# Fitting a minibinder to a charged face of a RidA protein

A surface rich in charged side chains is hard to cover. Water already solvates those groups well, and a binder that displaces it must offer something in return. The site considered here, on a RidA family protein from Pseudomonadota, is a glutamate-rich helical surface bordered by loops that carry arginine and lysine. The binder has 78 residues. Every structure and binding effect below is a computational prediction, with no experimental measurement behind it.

Target sequence: MSDIQRLRSGARASQVVISGQRIETAGLVAKCTDKGITEQTSCVLEQLEQLLEEAGADKNRIIRVQIWLANMQDFEAMNQVYDAWVKEIDKPARACVGAQLATPDYLIEIQATAVVN

Starting binder: NRLFSRLPSEEARERYRSIPGLEEAVRLAEEARKTRDPAEIERAHDLLDEVYFGNLGAVPDPREFRRFFARLMARLYS

Folding the sequences together gives this model.
């Protein structure tokens, strides 16, 4: 039986939950919301890598990525950043859909599942 | 998680000593850790993020920089 670990727990949620070897992240949004889709995507992907590092993994260990875009017209610009980001790794399963995010300043939200090293 | 709450090595801290704002962010994070006040933890978290994202593009080893900040963040929440 595996233990459950939680990283960066707050009042409402943890940023990471590890169950056995499986890692689940919270939905991640940009820290600097005055930036456009390219910068917000880069910010969120870097946050994801930081969480994975803390959890004992890296982006090569991601198995699933869920992406929500506030505006699907941003799909191609987001993919330019994302495609460069996954260029040298085995690709995760991915879904990308439109959604109304928690505030209008958020253009993208990403959540991932990974496996510890 | 006790394993992830250790201070970064002396060598790693020396490497980044000159990064603007890092010394203050670490100090605030240690104070927040001692008080366990959620508002102070949130402020320290935000400052660490500001330093991280503000300098990530200028460091010679971004992966090592990410590991350094992952340890600082883990310690803040320990």
């Amino acid at each position: 039986m595996s233990d459950i670990q939680r990283l960066r727990s707050g009042a409402r949620a943890s940023q990471v939950v590890i169950s056995g070897q499986r890692i689940e992240t919270a939905g991640l949004v940009a820290k600097c919301t005055d930036k456009g889709i390219t910068e917000q995507t880069s910010c969120v992907l870097e946050q994801l890598e930081q969480l994975l590092e803390e959890a004992g993994a890296d982006k090569n260990r991601i198995i699933r990525v869920q992406i929500w875009l506030a505006n699907m017209q941003d799909f191609e610009a987001m993919n330019q950043v994302y495609d460069a980001w996954v260029k040298e790794i085995d690709k995760p399963a991915r879904a990308c859909v439109g959604a109304q995010l928690a505030t209008p300043d958020y253009l993208i939200e990403i959540q991932a599942t990974a496996v510890v090293n | 998680n006790r394993l992830f709450s250790r201070l970064p090595s002396e060598e790693a801290r020396e490497r980044y000593r000159s990064i603007p704002g890092l010394e203050e962010a670490v100090r605030l994070a240690e104070e927040a850790r001692k008080t366990r006040d959620p508002a102070e933890i949130e402020r320290a978290h935000d400052l660490l993020d500001e330093v991280y994202f503000g300098n990530l593009g200028a460091v010679p080893d971004p992966r090592e920089f990410r590991r350094f900040f992952a340890r600082l963040m883990a310690r803040l929440y320990s």

At the start, binder helix 3 meets target K31, E46 and Q47, while binder helix 4 meets target E46, E49, Q50, E53, E54 and R8. Each step makes a few swaps in the binder and is compared with the running best, initially the starting design.

## The basic rim and the outer contacts

In the first step, D49→E + M73→Q is a predicted loss for binding. Binder D49 forms a salt bridge with target K31, and binder M73 rests against target R8. Glutamate keeps the charge but lengthens its reach, while glutamine makes a nonpolar contact polar. The variant cannot be placed reliably on the target, so its new contacts are unknown. The starting design stays.

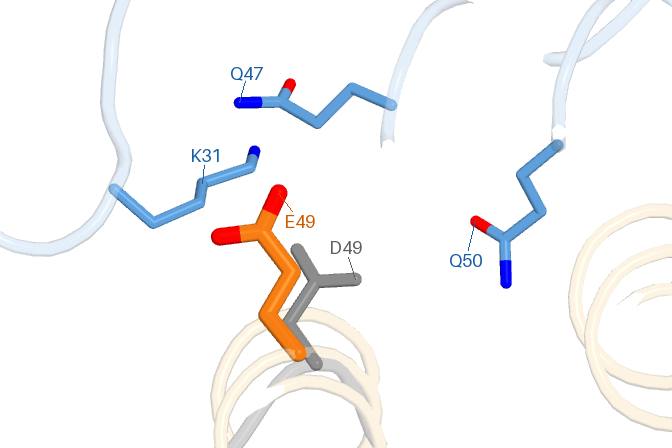
D49→E beside target K31, Q47 and Q50, with the variant overlaid on the earlier pose, the old side chain gray, the new one orange and target residues blue. Each close-up shows one of several predicted models, with close polar atoms joined by dashes; the text follows the consensus of the predictions, so the two can differ.

F4→L + R67→M is expected to weaken binding. Binder F4, in a loop, only grazes target Q5 and E54, and binder R67 lies against target E53. Methionine removes a positive charge beside that acid, a plausible cost, but no dependable pose emerges to test the idea. Neither swap is kept.

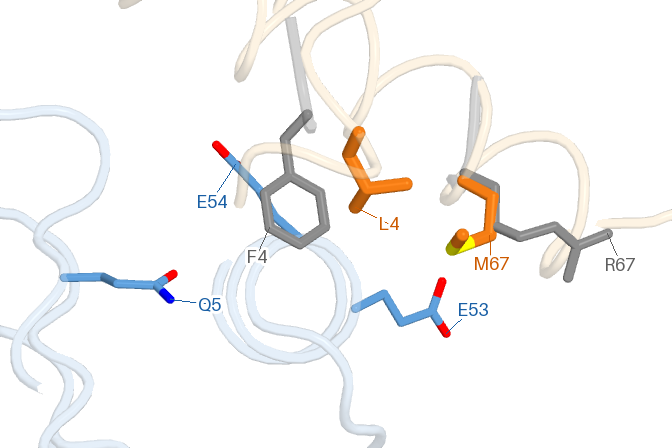
F4→L + R67→M near target Q5, E53 and E54.

H45→V + L56→I seems, in the model, to help binding. Both swaps are in helix 3. Histidine brushes target R8 and K31, whereas valine brushes only R8, and isoleucine touches target E46 as leucine does. The clearer changes lie elsewhere: binder D49 adds a salt bridge to target R8 and a hydrogen bond to Q50, and binder F53 reaches target K31. Binder N1 loses its hydrogen bond to target Q5, and binder A74 leaves target E54. The pair may help by reseating the helix, and it gives the new running best.

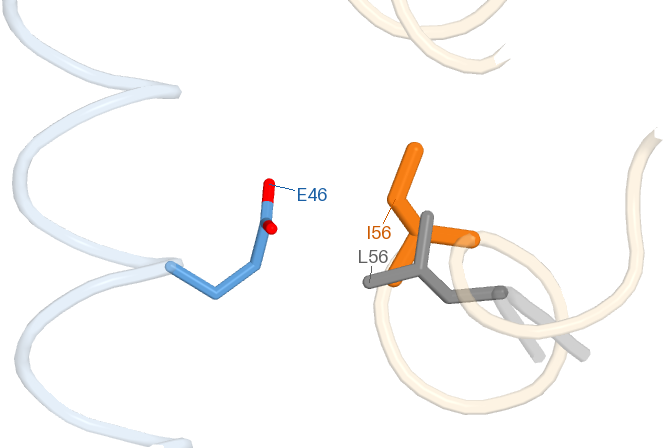
L56→I beside target E46.

## Binder position 53 and the surrounding helices

F53→I + A70→T is a computed loss for binding. The ring of binder F53 spreads over target K31, E46, Q47 and Q50, and binder A70, in helix 4, sits against target E53 and E54. Both replacements branch at the β carbon, which crowds a helix, and isoleucine lacks a flat face. The complex is too uncertain to show which matters, and the running best stands.

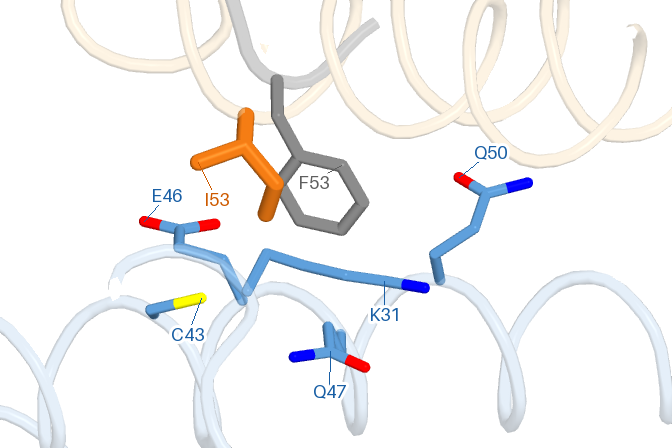
F53→I among target K31, C43, E46, Q47 and Q50.

E42→Q + F53→R is predicted to weaken binding greatly and is dropped. Binder E42 has no lasting target contact, so suspicion falls on position 53. Arginine there might pair with target E46, but it also brings positive charge near target K31. Without a reliable pose, that remains conjecture.

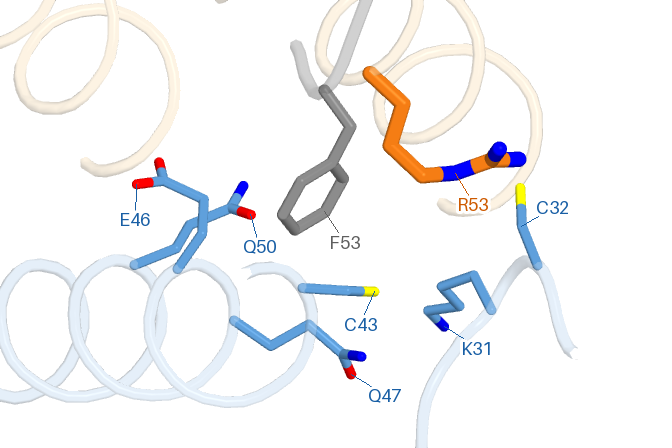
F53→R among target K31, C32, C43, E46, Q47 and Q50.

Y52→F + R67→K + Y77→K appears to hurt modelled binding badly. Binder Y52 lies against target E46 and Q50 and hydrogen-bonds to E46, which phenylalanine cannot do. Lysine at binder 67 keeps the charge beside target E53, but lysine at binder 77 puts a cation where tyrosine meets target R8. No trustworthy complex results, and all three swaps are discarded.

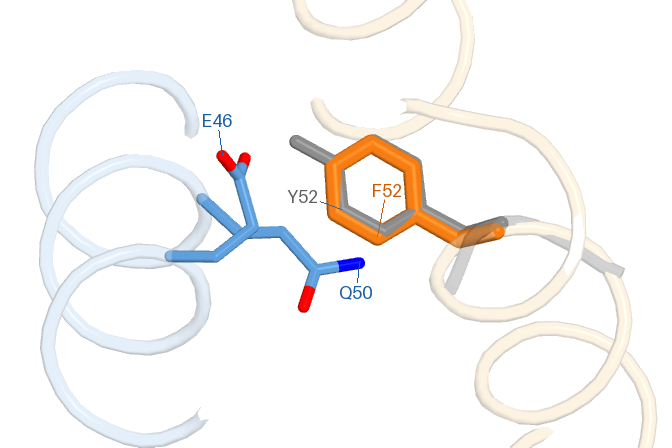
Y52→F near target E46 and Q50, overlaid on the earlier pose.

F53→Y + R66→Q is a large predicted loss. Tyrosine only adds a hydroxyl to the ring. Glutamine, however, removes the charge of binder R66, which forms salt bridges with target E46 and E49 and lies along Q50 and E53. That looks the likelier cause, although the swaps are not separated and the variant's placement is uncertain. The running best is unchanged.

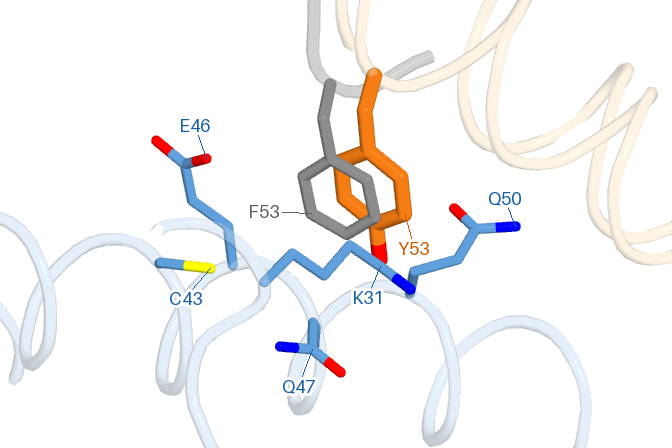
F53→Y among target K31, C43, E46, Q47 and Q50.

F53→L + M73→L + Y77→E is expected to weaken binding sharply and is set aside. Leucine replaces both the ring in helix 3 and the flexible methionine that touches target R8 and E54. Glutamate could attract target R8, but it gives up tyrosine's broad contact with that residue. The model finds no convincing arrangement for the combination.

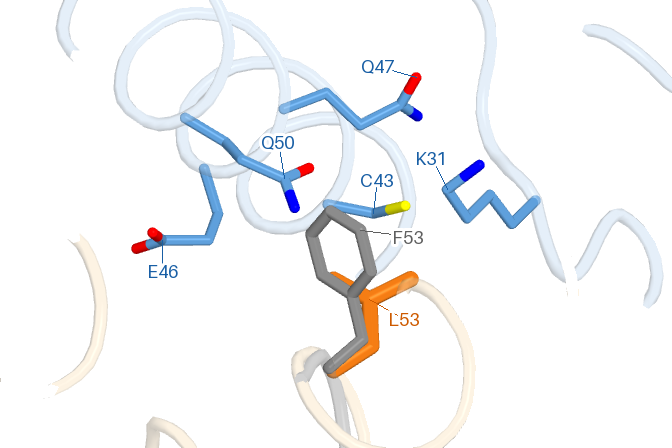
F53→L among target K31, C43, E46, Q47 and Q50, overlaid on the earlier pose.

D49→Q + Y52→Q + F53→N seems to do great harm to computed binding, and none of it is retained. Neutral amides replace the binder's carboxylate between target R8 and K31 and its rings over target E46 and Q50. No clear pose survives, suggesting that hydrogen-bonding capacity alone does not replace charge and contact area.

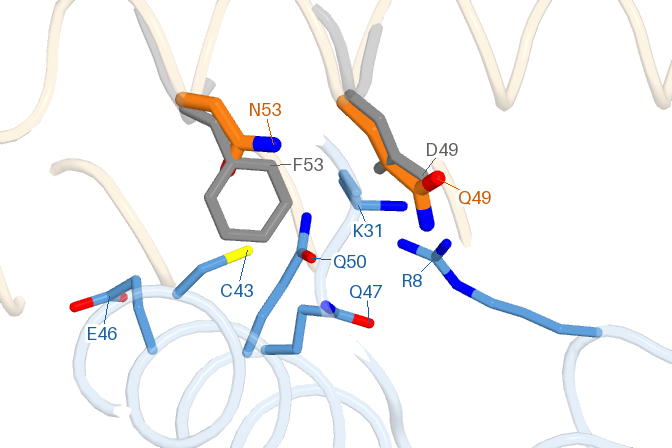
F53→N + D49→Q near target R8, K31, C43, E46, Q47 and Q50, overlaid on the earlier pose.

A70→Y + M73→I is a large loss for predicted binding. Binder A70 fits close against target E53 and E54, where tyrosine may have too little room. Isoleucine reshapes the neighbouring contact with target R8 and E54 but keeps it nonpolar. The new contacts cannot be read with confidence, and the pair is dropped.

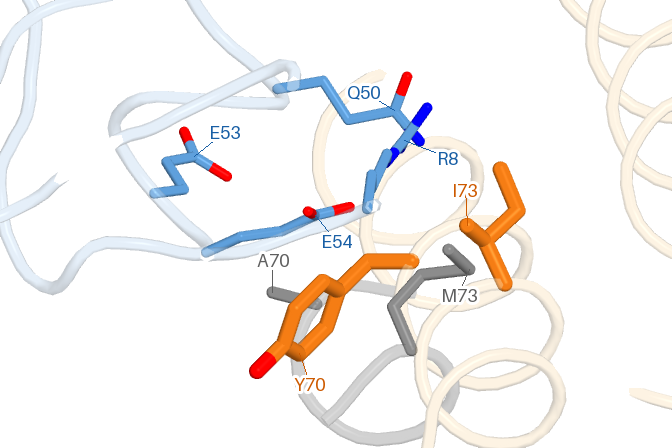
A70→Y + M73→I near target R8, Q50, E53 and E54.

F53→A + R67→H is predicted to weaken binding severely. Alanine removes the binder ring that covers target E46 and its neighbours, and histidine offers target E53 a shorter, mostly uncharged partner. Either could contribute, since the docking is again unresolved. The running best remains the design with V45 and I56.

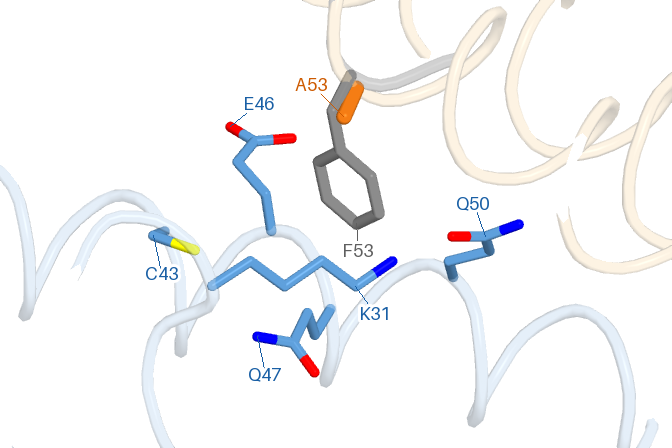
F53→A among target K31, C43, E46, Q47 and Q50.

## Around target E46 and R8

L7→P + Y52→R + A74→V seems to help modelled binding greatly. Binder position 7, in a loop, and position 74, in helix 4, make no lasting target contact before or after. At binder 52, tyrosine's hydrogen bond to target E46 gives way to a salt bridge, and the arginine also lies against target Q50 and hydrogen-bonds to it. This charge pairing is the most direct explanation, despite the like charge of target R8 nearby, though the other swaps may contribute.

The surroundings also shift. Binder F4 settles against target E54, and binder D46 forms a salt bridge with target K31. Binder F53 trades target K31 and Q47 for C43, while binder D49 loses its hydrogen bond to target Q50. All three swaps enter the running best.

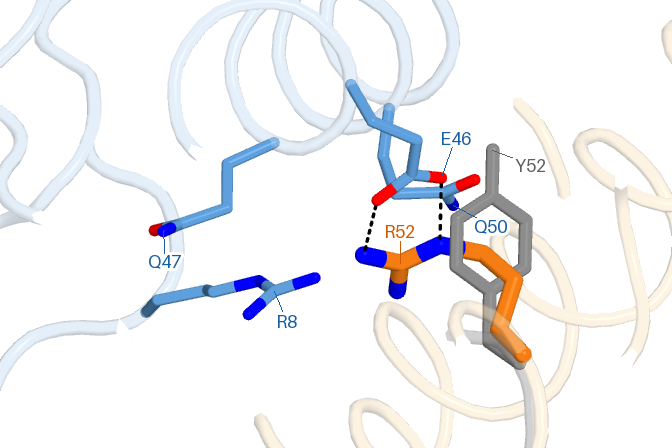
Y52→R near target R8, E46, Q47 and Q50.

L3→F + Y77→E is a predicted loss. Binder L3 skims target E54, A55 and G56, and phenylalanine makes firmer contact with G56. At binder 77, glutamate hydrogen-bonds to the backbone of target R8, replacing tyrosine's packing without forming a salt bridge. Binder R63 reaches target D58, but binder D46 loses its bridge to target K31 and binder R66 its hydrogen bond to the target E46 backbone. The new contacts apparently do not repay these losses, and the swaps are dropped.

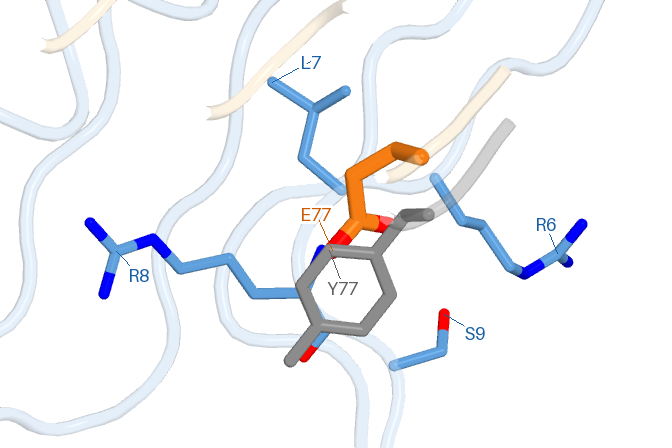
Y77→E beside target R6, L7, R8 and S9.

F53→H + M73→I is expected to strengthen binding. Histidine preserves the binder's ring contact with target C43 and E46 and adds a hydrogen bond to E46. Isoleucine touches target R8 and E54 as methionine does. Binder V74 now reaches target E54, while binder R52 loses its hydrogen bond to target Q50. A compact ring that also donates a hydrogen bond plausibly suits this spot, though its effect is not isolated. The pair becomes the running best, so I73 is evidently tolerated here despite its earlier showing with Y70.

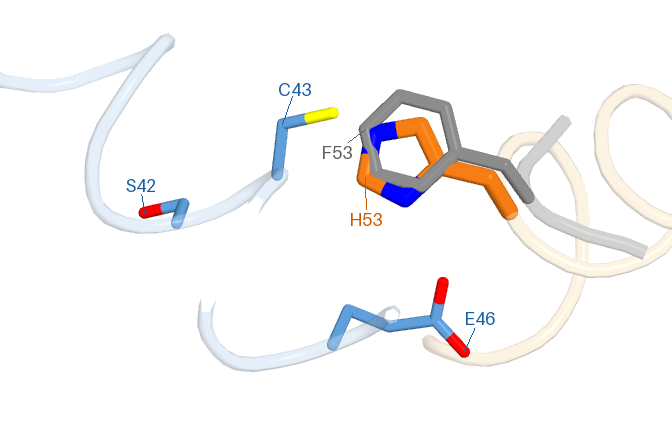
F53→H beside target S42, C43 and E46.

D46→I + R52→K appears to hurt computed binding. Isoleucine abandons the binder's salt bridge to target K31 and finds no regular partner. Lysine keeps the bridge to target E46, hydrogen-bonds to Q50 and avoids the close approach to R8, but loses arginine's packing against E46. Binder H53 also loses its hold on target E46, and binder R66 its bond to that residue's backbone. New contacts, from binder L3 to target G56 and from binder F4 and R63 to target E53, seem not to compensate. Binder D46 and R52 stay.

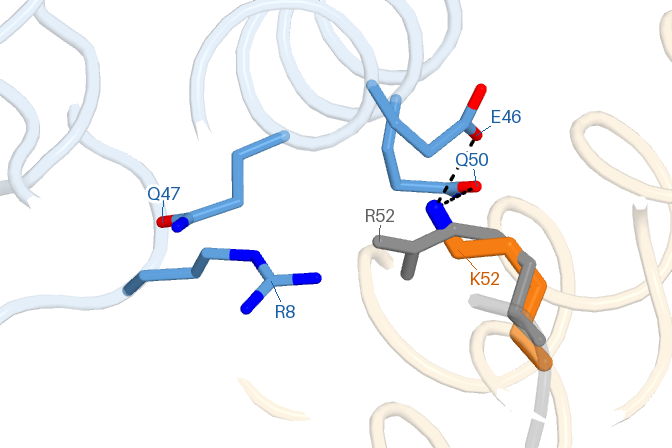
R52→K near target R8, E46, Q47 and Q50.

## Charge pairs on helices 3 and 4

N1→K + D49→R + I73→Q is a large predicted loss and is discarded. Binder N1 no longer has a persistent target contact, but binder D49 bridges target R8 and K31, so arginine there should turn attraction into repulsion. Glutamine also makes the contact with target R8 and E54 more polar. No reliable pose is available to apportion the damage.

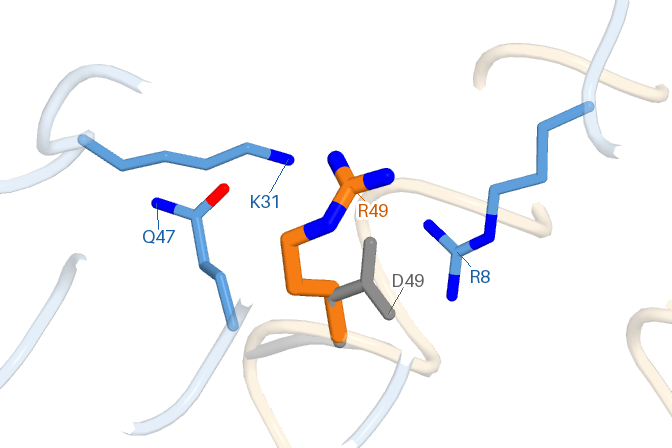
D49→R near target R8, K31 and Q47, overlaid on the earlier pose.

R66→P + I73→T is expected to weaken binding drastically. Binder R66 pairs with target E46 and E49, lies along Q50 and E53, and makes hydrogen bonds involving backbone atoms. Proline removes its charge and reach and is likely to distort helix 4, while threonine shrinks the contact with target R8 and E54. The model cannot seat this variant with confidence, and the running best is kept.

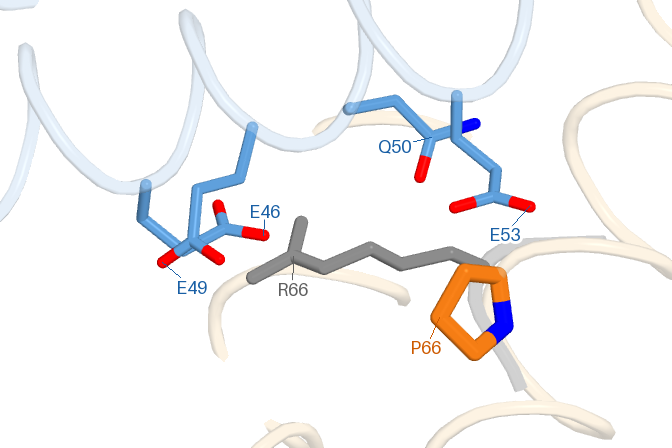
R66→P near target E46, E49, Q50 and E53, overlaid on the earlier pose.

## The whole interface

The best design overall carries L7→P + H45→V + Y52→R + F53→H + L56→I + M73→I + A74→V. It is predicted to bind far better than the start, with a confidently modelled interface.

Final binder: NRLFSRPPSEEARERYRSIPGLEEAVRLAEEARKTRDPAEIERAVDLLDEVRHGNIGAVPDPREFRRFFARLIVRLYS

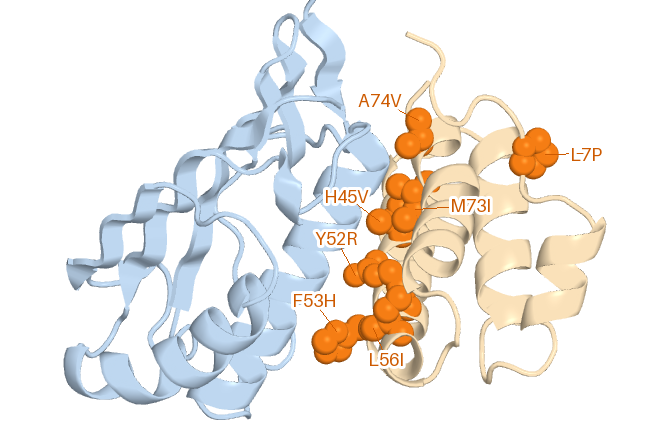
The final complex, with the target pale blue, the binder pale orange and side chains that differ from the start shown as orange spheres.

The predictions favor positive charge along the target's acidic helix. Binder R52 and R66 converge on target E46, with R66 also pairing with target E49. Binder R67 pairs with target E53, and binder R63 with target E53 and D58. Beside target C43 and E46, they favor the hydrogen-bonding ring of histidine at binder 53, supported by nonpolar I56. The basic rim calls for the opposite charge, with binder D49 between target R8 and K31 and binder D46 beside K31.

Packing completes the fit. Binder F4, A70, I73 and V74 cover target E54, and binder I73 and Y77 cover target R8. Because swaps always come in groups, the cautions are inferences. The predictions argue against altering the aspartates at binder 46 and 49, replacing the arginines at 66 and 67, enlarging position 70, making position 73 polar, or putting a charge in place of the ring at 77.